The target is an SCP2 domain-containing protein from an Actinomycetes bacterium.

Target sequence: MPEVTEIFEKFFESVMPQMFETITEVFPVSGMEGTTFTIVVNLTGDNGTTYGITIIDARELTVTPGGLDDPMLTVELPASLFVDLIKNTVSSPMQDMYNAAKDVQGTIVFEPLLREGQPPFSVKLIMNQADDPNITLSADVPTFMRLMNGEISPPTAFMQGKMKIDGNLSFGMELMNKFQAFMPGMS

Starting binder: SDPFDDLLLLILAFFWTPIAVLLGPKTIVEITLYGKKPKKVILKYNEKQYERAKKIIEDKYNFVFN

Predicted structure:
């Protein structure tokens, strides 16, 4: 589909390099001068394609349609899943989500679990600079991706034991209610 | 400090920035890498940085923040 091809082109060839430049201003990395880090992204299945990503000096990101030889890291995922991730992040309904989310007071923590059940990292979102109320969500990466795509709801993921919830459950329910209307699989 | 950890933090910060922009200008993102010595980064966008990130999304996806 031409629409899918345009989504990939906009994201990889335009959005990624510009957003990376913005991020390096906020979190500059030193000691990486003269280095090159290479990634190949294989988007598989129908409408699949391959992109190469080159990070130079930890400051510049360039994209090579078609891929790269001998990349340092290869990432594979279905093209359909990747399209859904991009659409959910940058689609027009996100303006309504922004309006619903901008007044939330509290902190949410995401802990992705690996097969061994230990998170390699965590991401804390401190909304409106409020440390409390807070809630922690722990799940494996596939479960978080299904949540972001609207394939499963947070209450369902919790009830199936696919997501652990710790902290202020009332706050968690508030978040679920605020975002439920914007999830594609929830209407 | 291991420069690879700093690069990994940069990559994680990069992927979480669009989400932070959608949650508003006062949202702070704290990313922690666990290991022998836990390492973290705190992303707090000043007004100029936030507006620049917002404009990238608006221009490329015809999306309007209020």
């Amino acid at each position: 589909m031409p629409e899918v091809t345009e989504i990939f082109e906009k994201f990889f060839e335009s959005v990624m390099p510009q957003m990376f430049e913005t991020i390096t201003e906020v979190f500059p990395v030193s000691g990486m001068e003269g280095t090159t880090f290479t990634i190949v992204v294989n988007l598989t299945g129908d409408n699949g394609t391959t992109y190469g990503i080159t990070i130079i000096d930890a400051r510049e990101l360039t994209v090579t349609p078609g891929g790269l030889d001998d990349p340092m890291l290869t990432v594979e995922l279905p093209a359909s899943l990747f399209v859904d991730l991009i659409k959910n992040t940058v689609s027009s309904p996100m303006q309504d989500m922004y309006n619903a989310a901008k007044d939330v007071q509290g902190t949410i923590v995401f802990e992705p679990l690996l097969r061994e059940g230990q998170p390699p990292f965590s991401v804390k979102l401190i909304m409106n600079q409020a440390d409390d109320p807070n809630i922690t969500l722990s799940a494996d990466v596939p479960t978080f991706m299904r949540l972001m795509n609207g394939e499963i709801s947070p209450p369902t993921a919790f009830m199936q034991g696919k997501m652990k919830i710790d902290g202020n459950l009332s706050f968690g329910m508030e978040l679920m209610n605020k975002f439920q209307a914007f999830m594609p699989g929830m209407s | 400090s291991d420069p690879f950890d700093d690069l990994l933090l940069l990559i994680l910060a990069f992927f979480w920035t669009p989400i932070a922009v959608l949650l508003g200008p006062k949202t702070i993102v704290e990313i922690t890498l666990y290991g022998k010595k836990p390492k973290k980064v705190i992303l707090k966008y000043n007004e100029k940085q936030y507006e620049r990130a917002k404009k990238i999304i608006e221009d490329k996806y015809n999306f309007v923040f209020n």

All structures and outcomes here are computed, and none has been measured in the laboratory.

The first step applies T32F/I56S to the starting binder, the initial template, and is predicted to be severely damaging. In the template, binder Thr32 pairs its backbone with target Ser122, and binder Ile56, in helix 2, rests against target Gln18 and Met19. The variant cannot be placed reliably, so crowding at the strand and lost helix packing are only possible explanations.

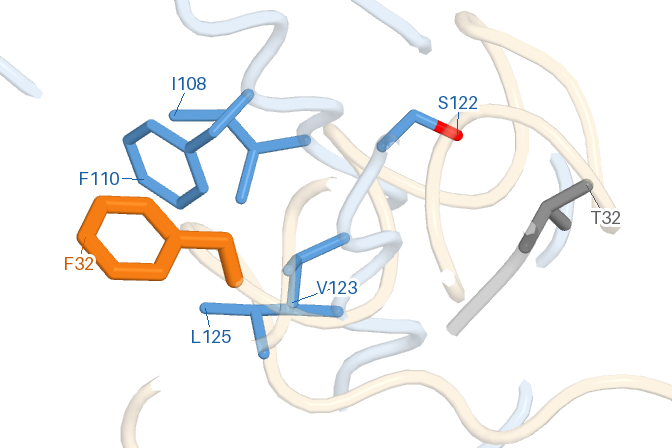
T32F overlaid on the template pose, with the old side chain gray, the new one orange and target residues, including Phe110, Ser122 and Val123, blue. Throughout, dashed lines are the polar contacts of just the one model drawn; some don't hold up in repeat predictions, and the text doesn't count them.

With L10Y/L43F, the modelled interface deteriorates. Binder Leu10, in helix 1, nestles among target Phe20, Thr24, Phe27, Val29 and Ala58, whereas tyrosine keeps only Val29 and the binder shifts. The larger, more polar ring probably fits this mostly hydrophobic site poorly. Binder Phe43 does reach target Phe27, but neither substitution is kept.

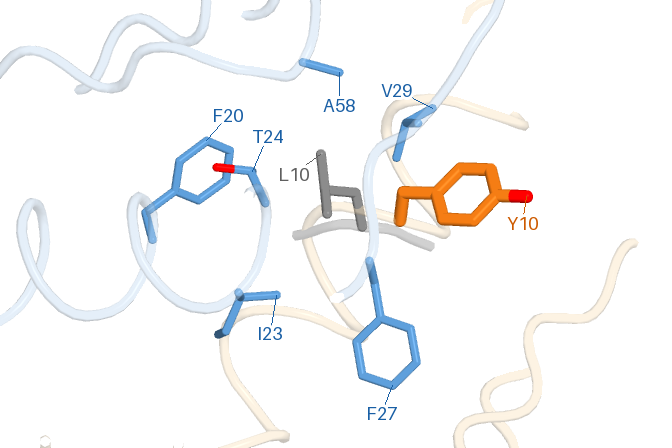
L10Y with target Phe20, Thr24, Phe27, Val29 and Ala58.

L7V/I56L/Y61N is predicted to be tolerated, with no clear gain, and the template stands. Binder positions 7, 56 and 61 each lose partners but hold on to target Phe37, Met19 and Val90, respectively. New contacts, including a backbone hydrogen bond from binder Lys26 to target Asn128, may compensate.

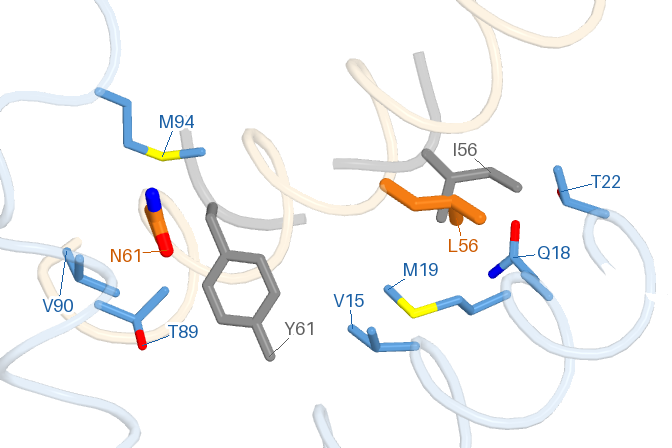
Y61N and I56L with target Val15, Gln18, Met19 and Val90.

The step W16F/L22K/I28T/Y45F is computed to be highly unfavorable. In the template, binder Trp16 lies against target Phe110, Val123 and Leu125, while binder Leu22, Ile28 and Tyr45 meet target Met94, Ile126 and Val26, respectively. Smaller or more polar side chains could weaken this hydrophobic packing, but the variant yields no dependable structure in which to check.

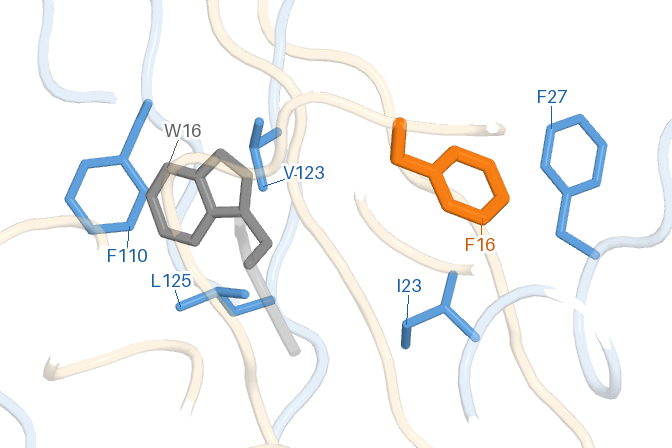
W16F overlaid on the template pose, with target Phe110, Val123 and Leu125.

With K26N/E58M/V64F, the modelled interface improves, and this variant becomes the template. The binder repositions, and its residue 64 trades a backbone hydrogen bond to target Gln95 for ring packing against target Lys10, Phe11, Val15 and Ile86. Binder Met58 reaches target Met94, where glutamate had no stable partner, and binder Asn26 hydrogen-bonds to target Asn128. Both added hydrophobic burial and a better anchored loop may contribute.

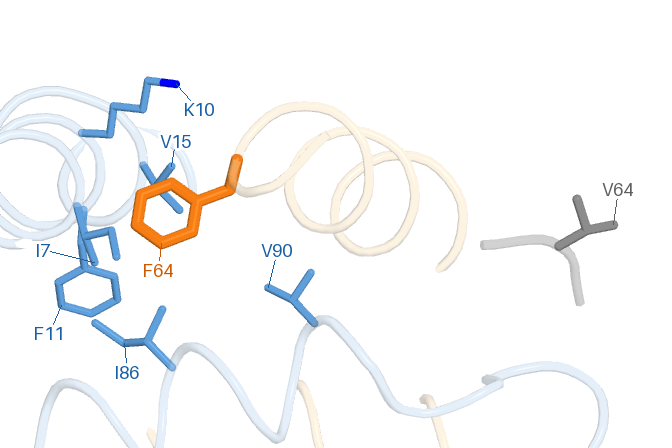
V64F with target Lys10, Phe11, Val15 and Ile86, the earlier binder overlaid on the new pose.

L12F/E30A/L33M/F65Y is predicted to be strongly damaging and is dropped. Binder Ala30 keeps the backbone bond to target Lys124 but loses glutamate's packing and salt bridge there. Binder Tyr65 retains target Val90 but not Ile86, while binder positions 12 and 33 still meet target Phe121. Reduced side-chain packing may matter, though no substitution is isolated.

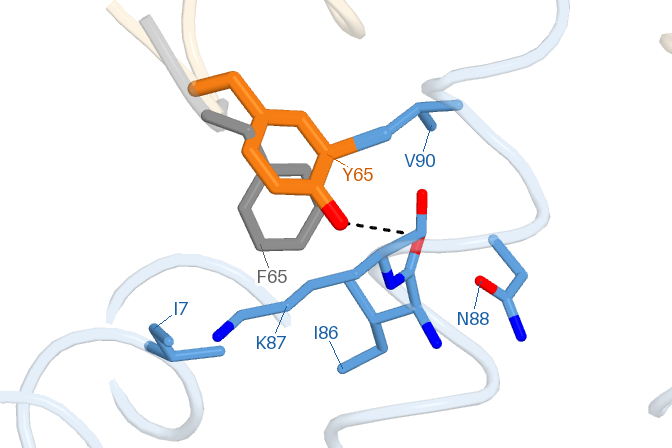
F65Y with target Ile86, Lys87 and Val90.

P3F/I57V is computed to be favorable and is carried forward. Near the start of helix 1, binder Pro3 only grazes target Phe37, whereas phenylalanine settles against it, plausibly a good match between aromatic rings. Binder Val57 engages target Met94, and binder Leu9, Leu10 and Val41 gain contact with target Phe27.

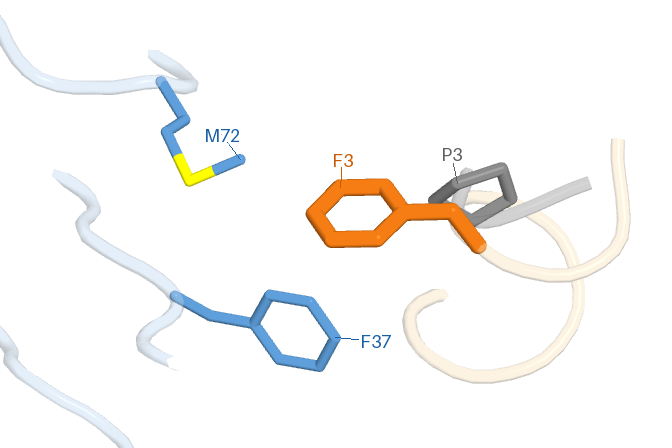
P3F with target Phe37 and Met72.

After R52V/K60N/Y61M, all in helix 2, the modelled interface deteriorates, so the template is retained. Binder Arg52 forms a salt bridge with target Glu25 that valine cannot replace. Binder Asn60 adds a hydrogen bond to target Lys10, and binder position 61 moves from target Val15 to Val90. The lost charge pair may outweigh the new contacts.

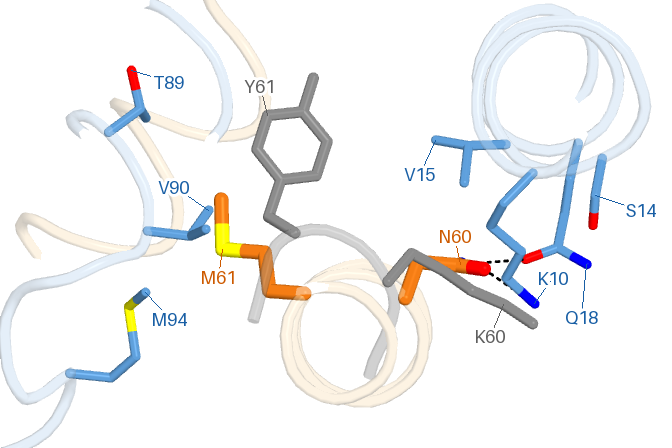
Y61M and K60N with target Lys10, Val15 and Val90.

L22F/L23A/R52Q is computed to be very unfavorable and is set aside. Binder Gln52 again forfeits the salt bridge to target Glu25. Binder Phe22 stays on target Met94, and binder Ala23 keeps target Leu125 but loses Met127. The repeated setback on replacing Arg52 suggests its charge is useful, although other substitutions accompany it both times.

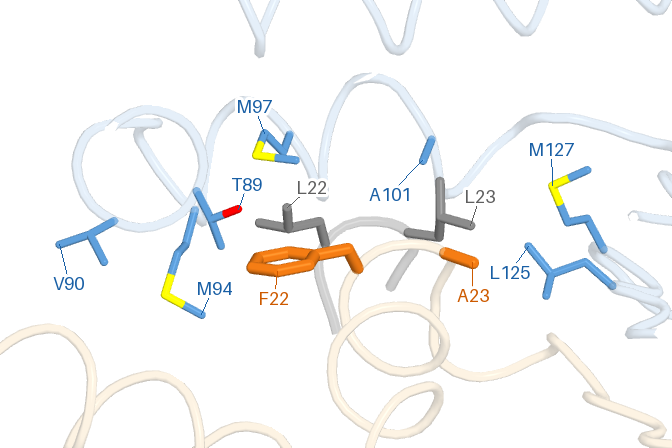
L22F and L23A with target Met94, Leu125 and Met127.

The step V41T/F65H is predicted to be damaging and is not adopted. In strand 2, binder Val41 touches target Phe27, a contact that the similarly sized but polar threonine loses. Binder position 65 exchanges packing against target Lys87 for a hydrogen bond to the backbone of target Val90. Either site may prefer a nonpolar side chain.

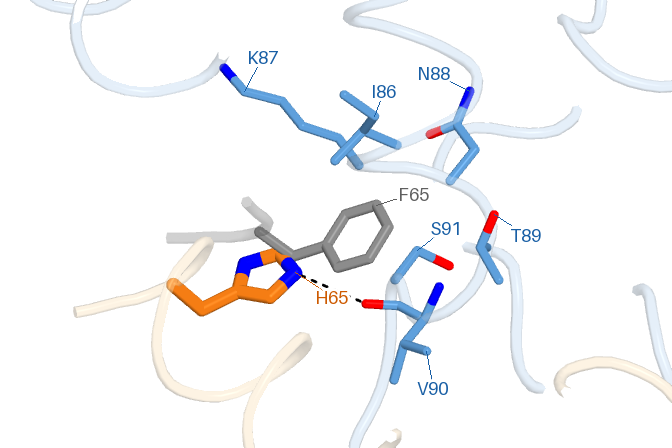
F65H with target Ile86, Lys87 and Val90.

With A13L/Y34L, the modelled interface deteriorates sharply, leaving the template unchanged. Binder Tyr34, in the loop after strand 1, spans target Pro119 through Ser122 and hydrogen-bonds to that serine. Leucine keeps only the packing and backbone bond with target Pro120. Binder Leu13 gains target Ile23 and Phe27, which either fails to compensate or brings strain of its own.

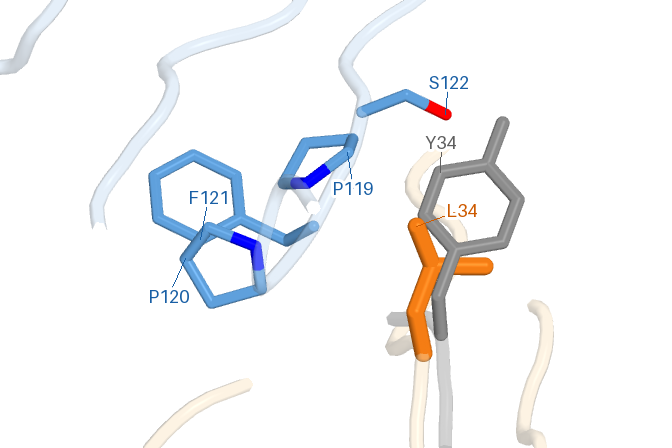
Y34L with target Pro119, Pro120, Phe121 and Ser122.

D6Y/K60F is predicted to be advantageous and enters the template. Binder Asp6 touches only target Val29, and tyrosine adds Phe27, Met32 and Ala58. Likewise, binder Lys60 touches only target Val15, and phenylalanine adds Lys10, Phe11 and Ile86. Aromatic rings appear to cover these largely hydrophobic patches better than charged side chains do.

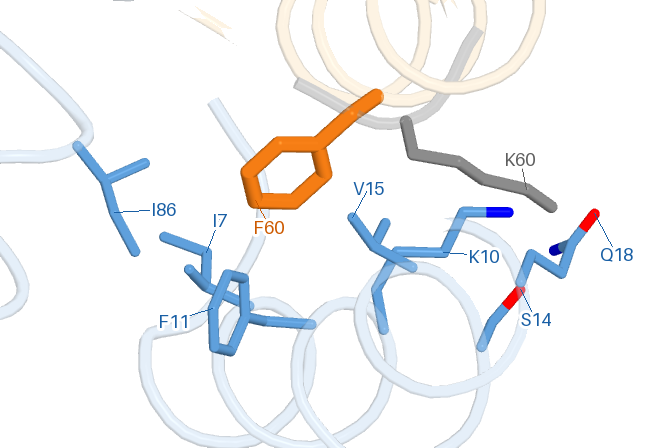
K60F with target Lys10, Phe11, Val15 and Ile86.

Y6R/L9D is computed to be strongly unfavorable and is discarded. Of tyrosine's partners, binder Arg6 retains only target Val29, and binder Asp9 loses leucine's hold on target Phe27. Further along helix 1, contacts with target Phe110 and Phe121 also lapse. Charge seems poorly suited to this nonpolar surface.

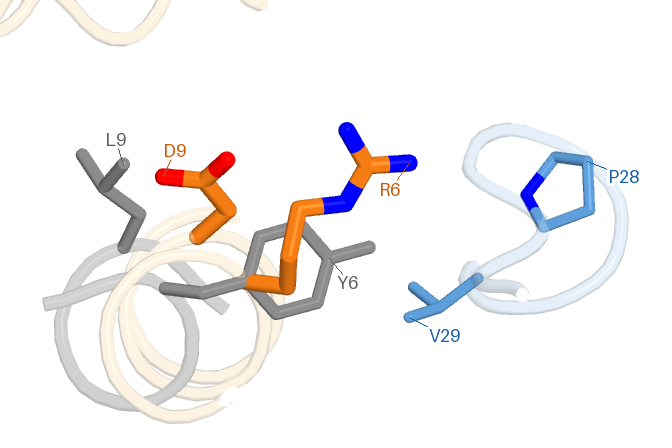
Y6R and L9D with target Pro28 and Val29, the earlier binder overlaid on the new pose.

The step T32V/L33F/Y45M/F63D is predicted to be highly damaging, and the template stays. Binder Phe63 lies across target Pro2, Glu6, Ile7 and Lys10, whereas aspartate offers just a salt bridge to Lys10. Binder Met45 loses target Thr22, binder Val32 preserves its backbone pairing, and binder Phe33 engages target Phe121. Lost aromatic packing at 45 and 63 is one plausible cause.

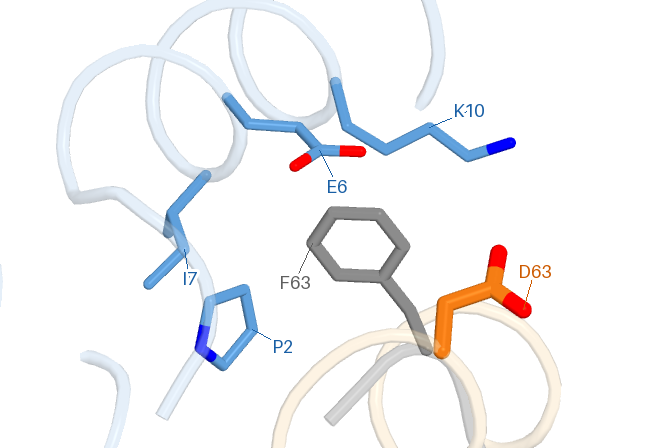
F63D with target Pro2, Glu6, Ile7 and Lys10.

With L7H/L23A/E30R/Y61F, the modelled interface improves, giving a new template. Binder Phe61, lacking tyrosine's hydroxyl, adds target Ile86 and Thr89 to Val90 and Met94, and binder His7 adds target Ile55 to Phe37. Binder Arg30 keeps its backbone bond with target Lys124 but gives up the salt bridge and leans on target Ile126, while binder Ala23 loses target Ala101. Neither that salt bridge nor binder Leu23 appears essential, perhaps because packing broadens elsewhere.

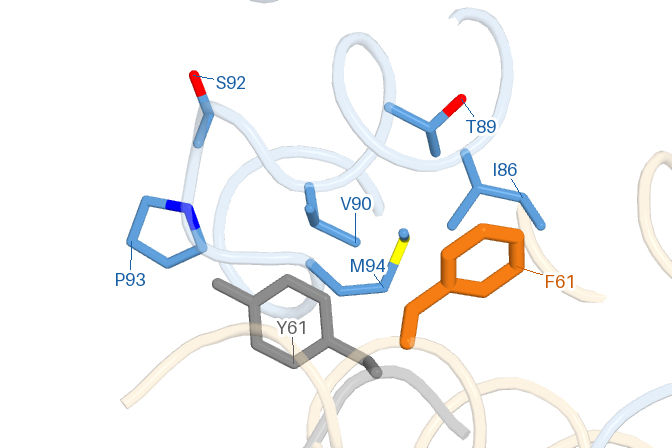
Y61F with target Ile86, Thr89, Val90 and Met94.

L10I/I31V/K44F/A53Y is computed to be severely unfavorable and is not kept. In the template, binder Leu10 fits among target Phe20, Phe27, Val29 and Ala58. Binder Ile31 meets target Val123, binder Ala53 meets target Met19, and binder Lys44 is peripheral. No trustworthy arrangement emerges for the variant, so awkward branching at 10 or excess bulk at 53 remains conjecture.

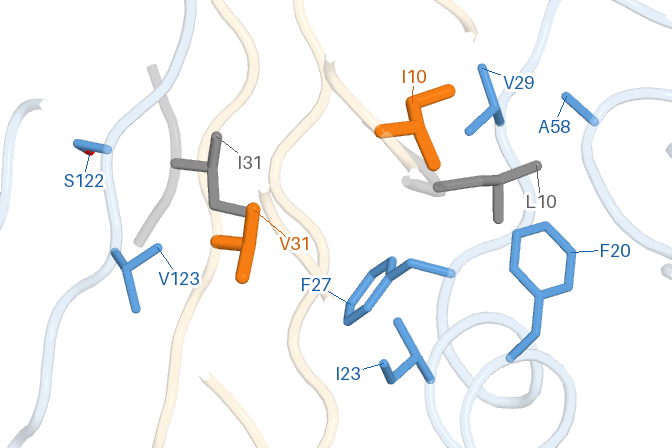
L10I and I31V with target Phe20, Phe27, Val29 and Val123.

R30W/Y45W is predicted to be very damaging and is also left out. Binder Trp30 keeps its backbone bond and lies against target Lys124 and Ile126, and binder Trp45 stays on target Val26, so local contacts do not explain the result. Binder Tyr6 and Leu9 lose target Phe27, hinting at an indirect disturbance.

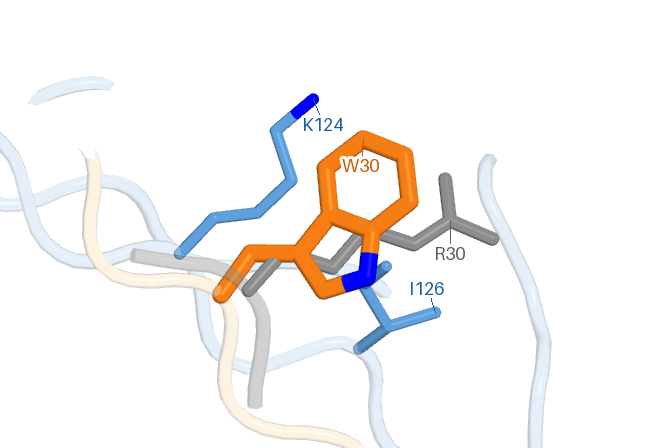
R30W with target Lys124 and Ile126.

The best design overall carries P3F/D6Y/L7H/L23A/K26N/E30R/I57V/E58M/K60F/Y61F/V64F. Its interface is confidently modelled and is predicted to be far better than the starting one.

Final binder: SDFFDYHLLLILAFFWTPIAVLAGPNTIVRITLYGKKPKKVILKYNEKQYERAKKIVMDFFNFFFN

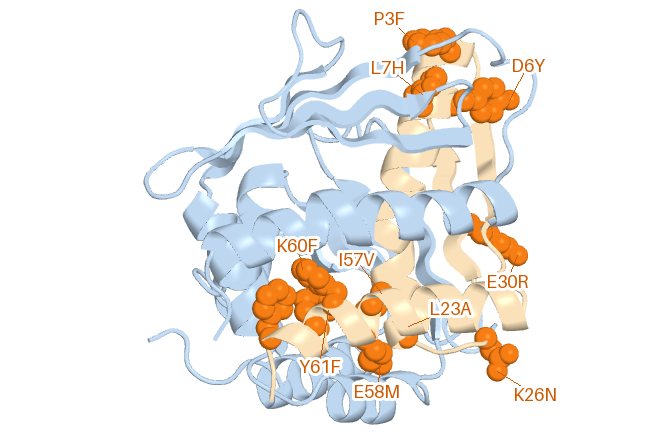
The final complex, with the target pale blue, the binder pale orange and side chains that differ from the start as orange spheres.

The predictions favor broad hydrophobic coverage of this target around a paired strand. In binder helix 1, that means aromatics at 3 and 6 and leucines at 9 and 10, covering target Phe27, Val29, Met32 and Phe37, with Trp16 against target Phe110 and Val123. In helix 2, it means phenylalanines at 60, 61 and 64 around target Ile86, methionine at 58 against target Met94, and Arg52 opposite target Glu25. Binder residues 28, 30, 32 and 34 pair through their backbones with target Ile126, Lys124, Ser122 and Pro120, and tyrosine at 34 adds ring packing and a further hydrogen bond.

The predictions disfavor variants with charge at binder positions 6, 9 or 63, a polar residue at 41, or replacements for Leu10, Tyr34 or Arg52. Bulk alone is not enough, since variants with new rings at 10, 30, 32 or 53 also fare poorly. Because substitutions always come in groups, each of these positional preferences is an inference.